Designing a small helical binder for Taeniidae gluconokinase

The binder covers a patch of Taeniidae gluconokinase where a largely helical stretch presents acidic, polar and hydrophobic side chains beside a loop bearing a phenylalanine. All structures and binding effects here come from computer prediction, not laboratory measurement.

Target sequence: MVPIVLMGPSGCGKSTIAFLLQSKLHCTFIEGDVLHPNHNISKMSSGVPLTDEDRLPWLERIHSAITEARLYSQSTLVIVTCSALKRQYREVLARPPNTDILFIFLEAPRDVLEARVCQREGHFLPPSILQSQLETLEVPRAGMESSFTVDATLQPGEIVAKILGKLGLTQ

Starting binder, with 70 residues and three helices: SLLRELKEAFRAFQRIARGRDSRSPASVARLRRLAKRIIELFERIERSDDPEAREQGKEIMDELIRYILQ

Predicted structure:
């Protein structure tokens, strides 16, 4: 089955949607954020945005994790959470043998993203980090990349239903 | 032990992060200092030859990462 990457900036709902998909499907989940090198975590905890150079080792770890999960069972759906904001980052993830990845962009307006991030327990991510993510974001275009965009302001069950429909897994 | 220090630092982090004033400049400064301390302790645990400490340390780091990014 094709690996899917739930993508988008902080607050778009990647973790919530991944959790719901896991409850409905037999799948392997890869949480991209926990694969960051310690240096990246230190930098982000200080409120400093990551550079492209900072992201490359992280993206390579995610690519390797996807490849490893597929070796375990090619019939198991692999679900990944990763912001994957630039086309070049998505290209790292989609290197062979994972050229069949589908990127699912969870799209929401800035004010919705800000509200969701601000309501989280323990939130201390400064507005500059979300702003930097939005400035970094290169929205995937259907036809140019293997991607599918979903309105992240919908109820989570509706978002999941749209994803399942795209995957041909409706019930 | 390093693992005990890590657990204590993360509990202090959680207490501030869950508090009413978690977004105040003073709380943010404390959270950043604690995050730096937690990362430093985890790096030392990663270099240890104690597999249980490395496993438990990684669990704490994953939780810290979720506070920062999610």
């Amino acid at each position: 089955m094709v690996p899917i990457v739930l993508m988008g900036p902080s607050g778009c709902g990647k973790s919530t949607i991944a959790f719901l998909l896991q409850s409905k499907l037999h799948c392997t989940f890869i949480e991209g954020d926990v694969l960051h090198p310690n240096h990246n975590i230190s930098k982000m905890s200080s409120g400093v945005p990551l550079t492209d150079e900072d992201r490359l080792p992280w993206l390579e770890r995610i690519h390797s994790a996807i490849t490893e999960a597929r070796l375990y069972s090619q019939s198991t759906l692999v679900i990944v959470t990763c912001s994957a904001l630039k086309r070049q980052y998505r290209e790292v993830l989609a290197r062979p043998p994972n050229t069949d990845i589908l990127f699912i962009f969870l799209e929401a307006p800035r004010d919705v993203l800000e509200a969701r991030v601000c309501q989280r327990e323990g939130h201390f991510l400064p507005p500059s980090i979300l702003q930097s993510q939005l400035e970094t974001l290169e929205v995937p275009r259907a036809g140019m990349e293997s991607s599918f965009t979903v309105d992240a302001t919908l109820q989570p069950g509706e978002i999941v239903a749209k994803i399942l429909g795209k995957l041909g897994l409706t019930q | 032990s390093l693992l005990r220090e890590l657990k204590e630092a993360f509990r202090a982090f959680q207490r501030i992060a869950r508090g009413r004033d978690s977004r105040s400049p003073a709380s943010v400064a404390r959270l950043r200092r604690l995050a730096k301390r937690i990362i430093e302790l985890f790096e030392r645990i990663e270099r240890s030859d104690d597999p249980e400490a490395r496993e438990q340390g990684k669990e704490i780091m994953d939780e810290l990462i979720r506070y920062i990014l999610q």

Each mutant is made from, and compared with, the parent sequence, meaning the best design so far.

1. Does Ala17 to Leu in the binder's first helix hurt binding? Yes, predicted binding falls. Leucine keeps touching target Gly122 and reaches Phe124, but the backbone hydrogen bond to Gly122 disappears. The larger side chain may hold the backbones apart.

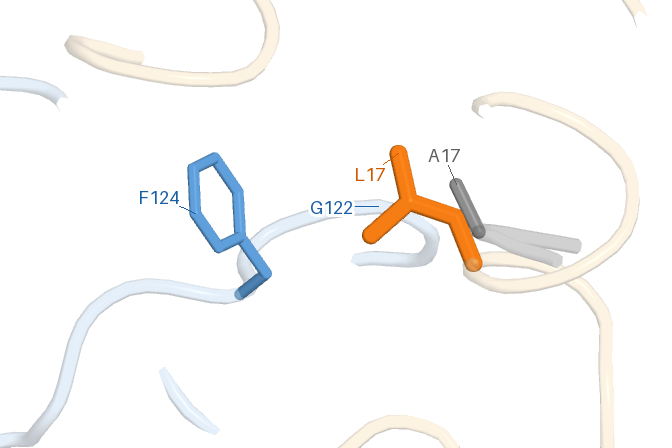
Ala17 to Leu beside target Gly122 and Phe124, with the old side chain gray, the new one orange and target residues blue. Each close-up shows one of several predicted models, with close polar atoms joined by dashes; the text counts only contacts that most of the models share.

2. Does a mutant with Phe42 to Gln and Glu43 to Asp at least match the parent sequence? No, it is predicted to fall far short. In the second helix, Asp43 gains a hydrogen bond to target Asn38, but position 42 stops resting against that residue. Binder Glu46 and Lys58 also lose hydrogen bonds. Removing the aromatic ring may contribute, though neither substitution is tested alone.

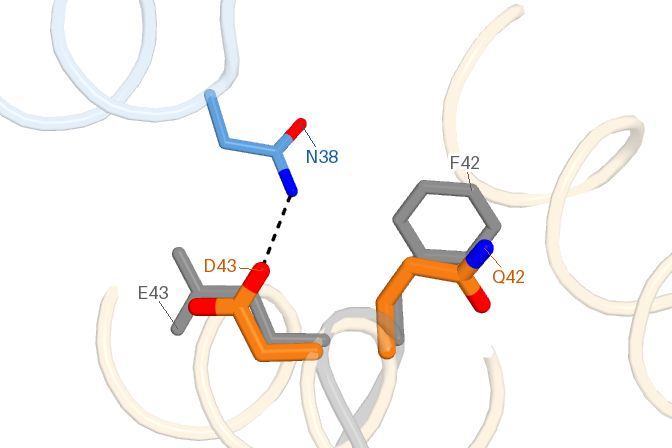
Phe42 to Gln and Glu43 to Asp beside target Asn38.

3. Do Lys58 to Met and Ile65 to Met raise, lower or preserve binding? They lower predicted binding sharply. In the parent's third helix, Lys58 hydrogen-bonds to the backbone of target Val34, and Ile65 lies against Asp33, Val34 and Ile41. Methionine cannot donate that bond, but the mutant's placement is too uncertain to reveal the cause.

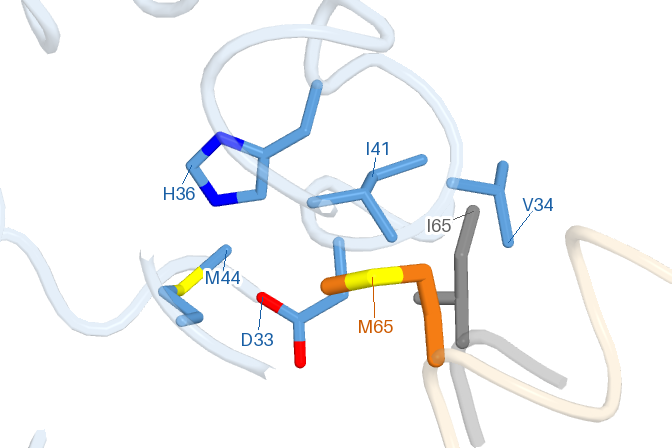
Ile65 to Met among target Asp33, Val34, His36, Ile41 and Met44.

4. Say we change Glu43 to Thr: gain, loss or no real change? A predicted loss. Threonine hydrogen-bonds to target Asn38, which glutamate only grazes. However, binder Gln70 loses its bonds to target Glu31 and Asp33, and binder Ile68 leaves target Met44. These distant losses seem to outweigh the local gain.

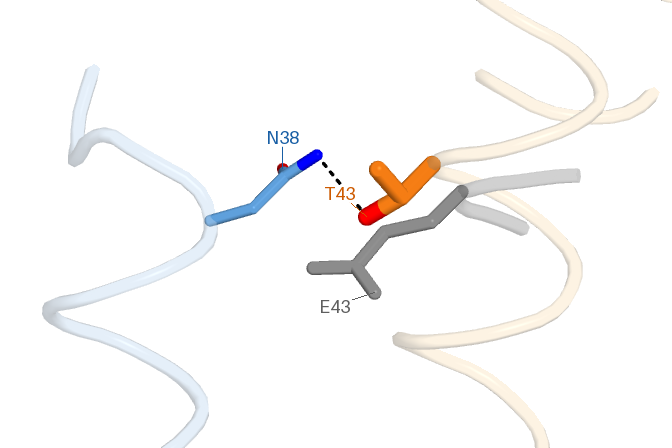
Glu43 to Thr beside target Asn38.

5. Would Arg18 to Val with Glu43 to Lys be an upgrade? No, a large predicted downgrade. Valine cannot keep the first helix's salt bridge to target Glu121, and lysine reverses a charge near target Asn38. Either could matter, and the mutant has no reliable bound arrangement to inspect.

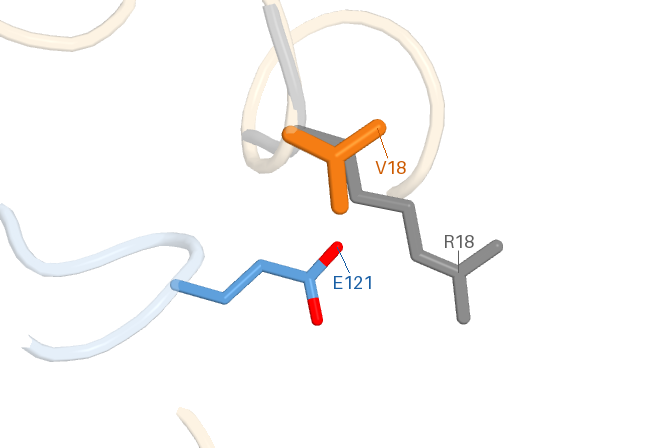
Arg18 to Val near target Glu121, overlaid on the parent's pose.

6. Do Ala35 to His and Ile39 to Ala hurt binding? Yes, badly, in the prediction. On the second helix, Ala35 just brushes target Ser45, while Ile39 covers target Ile41 and Ser42. Histidine might crowd the surface and alanine leave a gap, but the mutant cannot be placed with confidence.

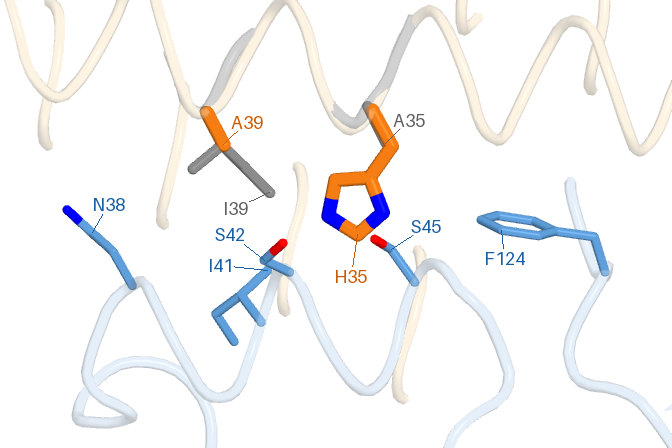
Ala35 to His and Ile39 to Ala, overlaid on the parent's pose, near target Asn38, Ile41, Ser42, Ser45 and Phe124.

7. Is a mutant with Leu31 to Val and Asp62 to Glu as good as the parent sequence? No, its computed binding falls short. Position 31 still meets target Phe124, and position 62 target Val34. Binder Ala17 and Tyr67 gain contact with Phe124 as Ile68 loses it, and binder Lys58 loses its hydrogen bond. Even conservative substitutions can apparently disturb the surrounding fit.

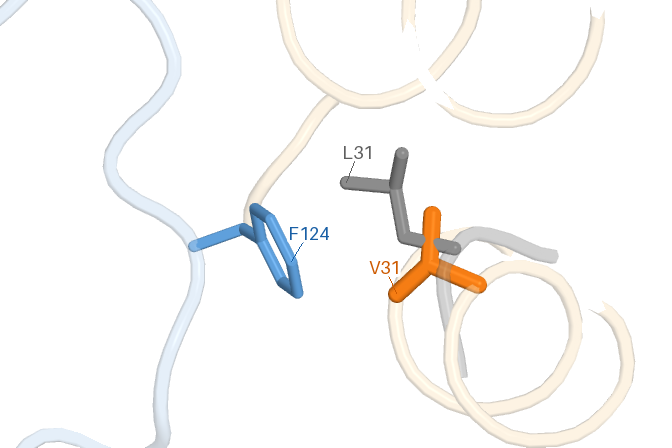
Leu31 to Val beside target Phe124.

8. Do Leu31 to Ile and Arg66 to Leu raise, lower or preserve binding? They greatly lower modelled binding. Leu66 touches target Glu31 and Val34 but cannot replace arginine's salt bridge to Glu31. Ile31 stays on target Phe124, while binder Phe13 and Ile68 leave it. New contacts from binder Tyr67 and Leu69 seem not to compensate, and either substitution could be responsible.

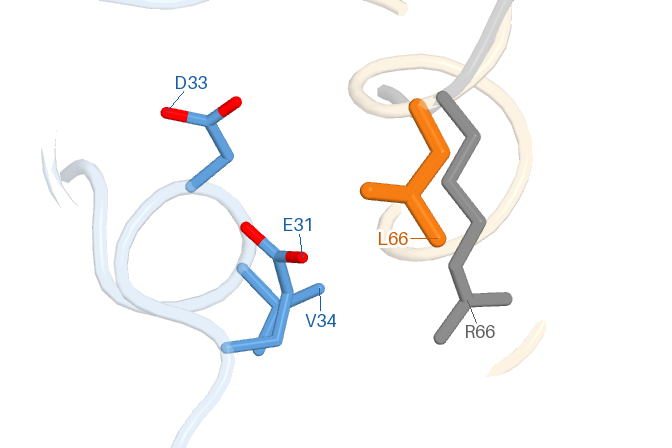
Arg66 to Leu near target Glu31, Asp33 and Val34.

9. Say we change Leu69 to Lys: gain, loss or no real change? A computed loss. At the end of the third helix, lysine still lies against target Asp33 and Met44 but forms no salt bridge. Neighbouring binder Gln70 loses its hydrogen bonds to target Glu31 and Asp33, which may explain the decline.

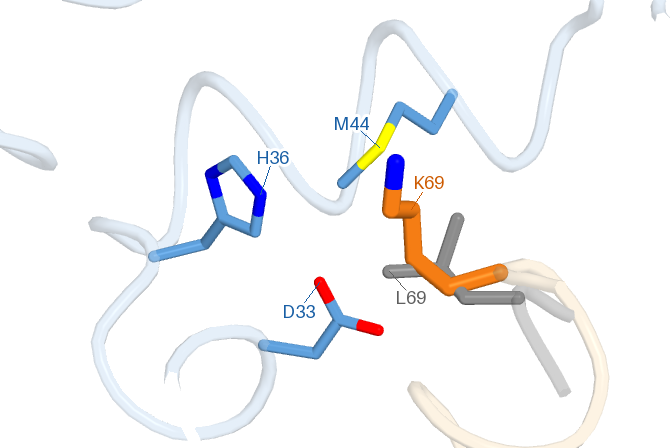
Leu69 to Lys near target Asp33, His36 and Met44.

10. Would Met61 to Arg be an upgrade? Yes, a predicted upgrade. Methionine scarcely reaches target Asn38 from the third helix, whereas arginine hydrogen-bonds to it and to the backbone of Val34 and His36. Its long side chain, tipped with donors, probably suits these oxygen atoms. Binder Ile39 and Glu43 also settle against Asn38, although Ile39 leaves target Ser42 and binder Lys58 loses its bond. This mutant becomes the parent sequence.

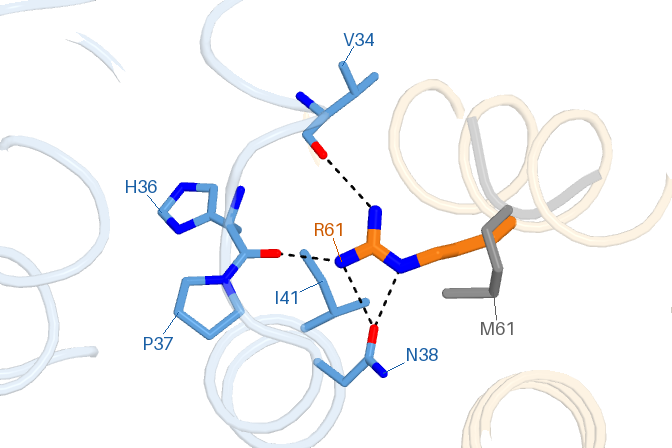
Met61 to Arg among target Val34, His36, Pro37, Asn38 and Ile41.

11. Does Ser22 to Ile in a binder loop hurt binding? No, predicted binding is essentially unchanged. Serine makes no lasting contact, while isoleucine touches target Gly122 and Phe124. The added contact brings no clear benefit, so Ser22 stays.

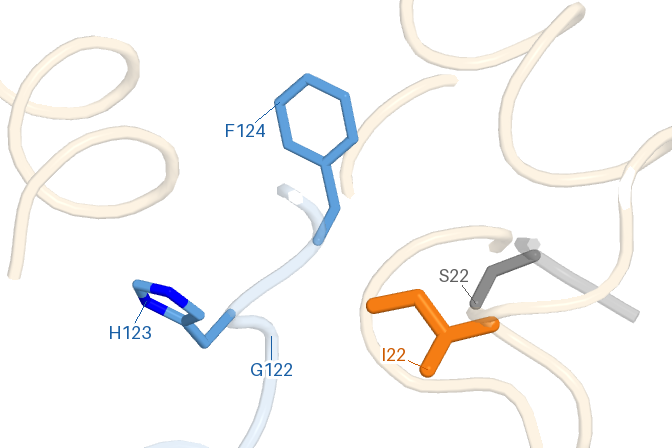
Ser22 to Ile beside target Gly122, His123 and Phe124.

12. Does a mutant with Arg32 to Gln and Arg61 to Met measure up to the parent sequence? Yes, it roughly matches it in the prediction. Position 32, in the second helix, trades contact with target Ser46 for a hydrogen bond to the Ser45 backbone. The Arg61 bonds vanish, and binder Lys58 regains its bond to target Val34. Since Met61 alone is less favorable, Gln32 may offset the reversal. The parent sequence keeps both arginines.

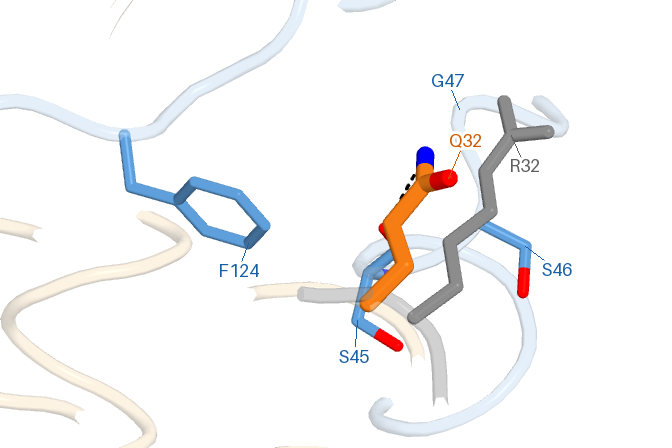
Arg32 to Gln near target Ser45, Ser46, Gly47 and Phe124.

13. Does Ile39 to Asn raise, lower or preserve binding? It lowers expected binding. Isoleucine sits against target Asn38 and Ile41, whereas asparagine only skims Ile41, Ser42 and Ser45. Binder Glu43 also slips off Asn38. A polar amide seems a poor replacement for hydrophobic bulk here.

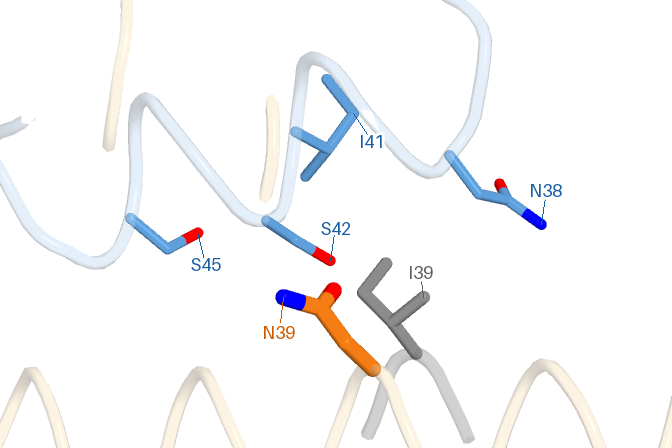
Ile39 to Asn among target Asn38, Ile41, Ser42 and Ser45.

14. Say we combine Arg32 to Lys with Ile65 to Val: gain, loss or no real change? A predicted gain. Lys32 keeps the contact with target Ser46, and Val65 those with target Asp33, Val34 and Ile41. Both are smaller with similar chemistry, but the unchanged contacts neither explain the gain nor assign it to one substitution. Both are carried forward.

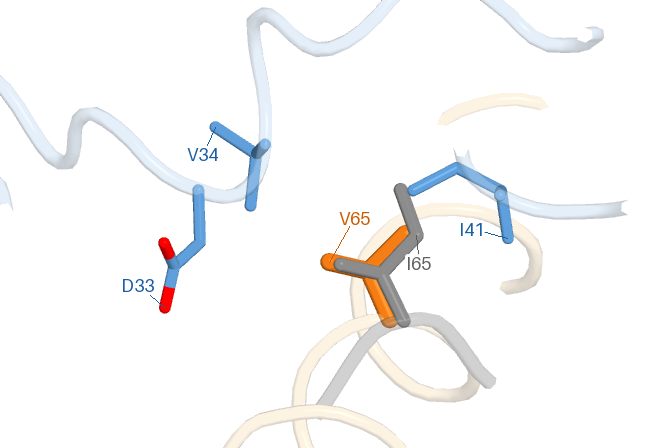
Ile65 to Val beside target Asp33, Val34 and Ile41.

15. Would Asp62 to Asn be an upgrade? No, the prediction makes it more of a wash. Either side chain rests on target Val34, suggesting that the charge matters little. Binder Arg23 loses its packing against target Cys118, and the parent sequence is kept.

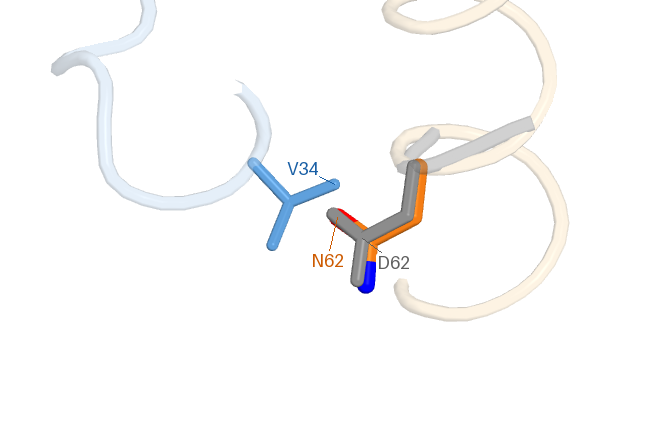
Asp62 to Asn beside target Val34.

The best design is mutant 14, carrying Arg32 to Lys, Met61 to Arg and Ile65 to Val. It is predicted to bind better than the start, with a confidently modelled interface.

Final sequence: SLLRELKEAFRAFQRIARGRDSRSPASVARLKRLAKRIIELFERIERSDDPEAREQGKEIRDELVRYILQ

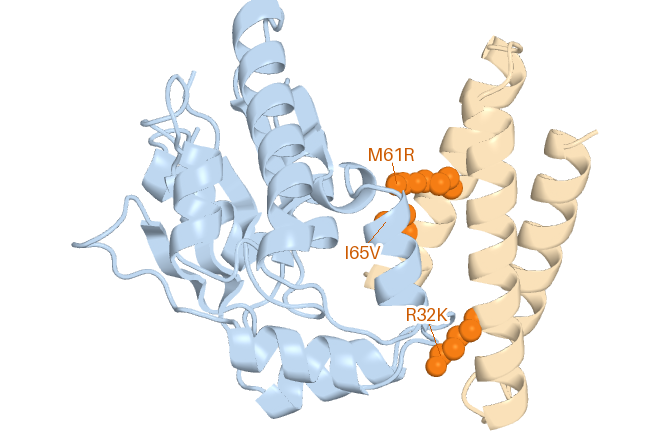
The final complex, with the target pale blue, the binder pale orange and side chains that differ from the start as orange spheres.

The predictions favor hydrophobic side chains at binder positions 39, 65, 68 and 69, covering target Val34, Ile41 and Met44, with Val65 favored in combination with Lys32. Binder Phe13, Leu31 and Ile68 surround target Phe124, Phe42 covers target Asn38, and a small residue at 17 appears to permit backbone pairing with target Gly122. Among polar groups, they favor a long donor at 61 for target Val34, His36 and Asn38, a positive charge at 66 opposite target Glu31, and an undisturbed Gln70 bonding to target Ser15, Glu31, Asp33 and Arg120. Binder positions 22 and 62 tolerate some change.

The predictions argue against leucine at 17, asparagine at 39, threonine at 43 and lysine at 69. Less certainly, because the substitutions come in pairs, they also argue against removing binder Arg18, Phe42 or Arg66. A new contact is best judged alongside whatever it displaces elsewhere.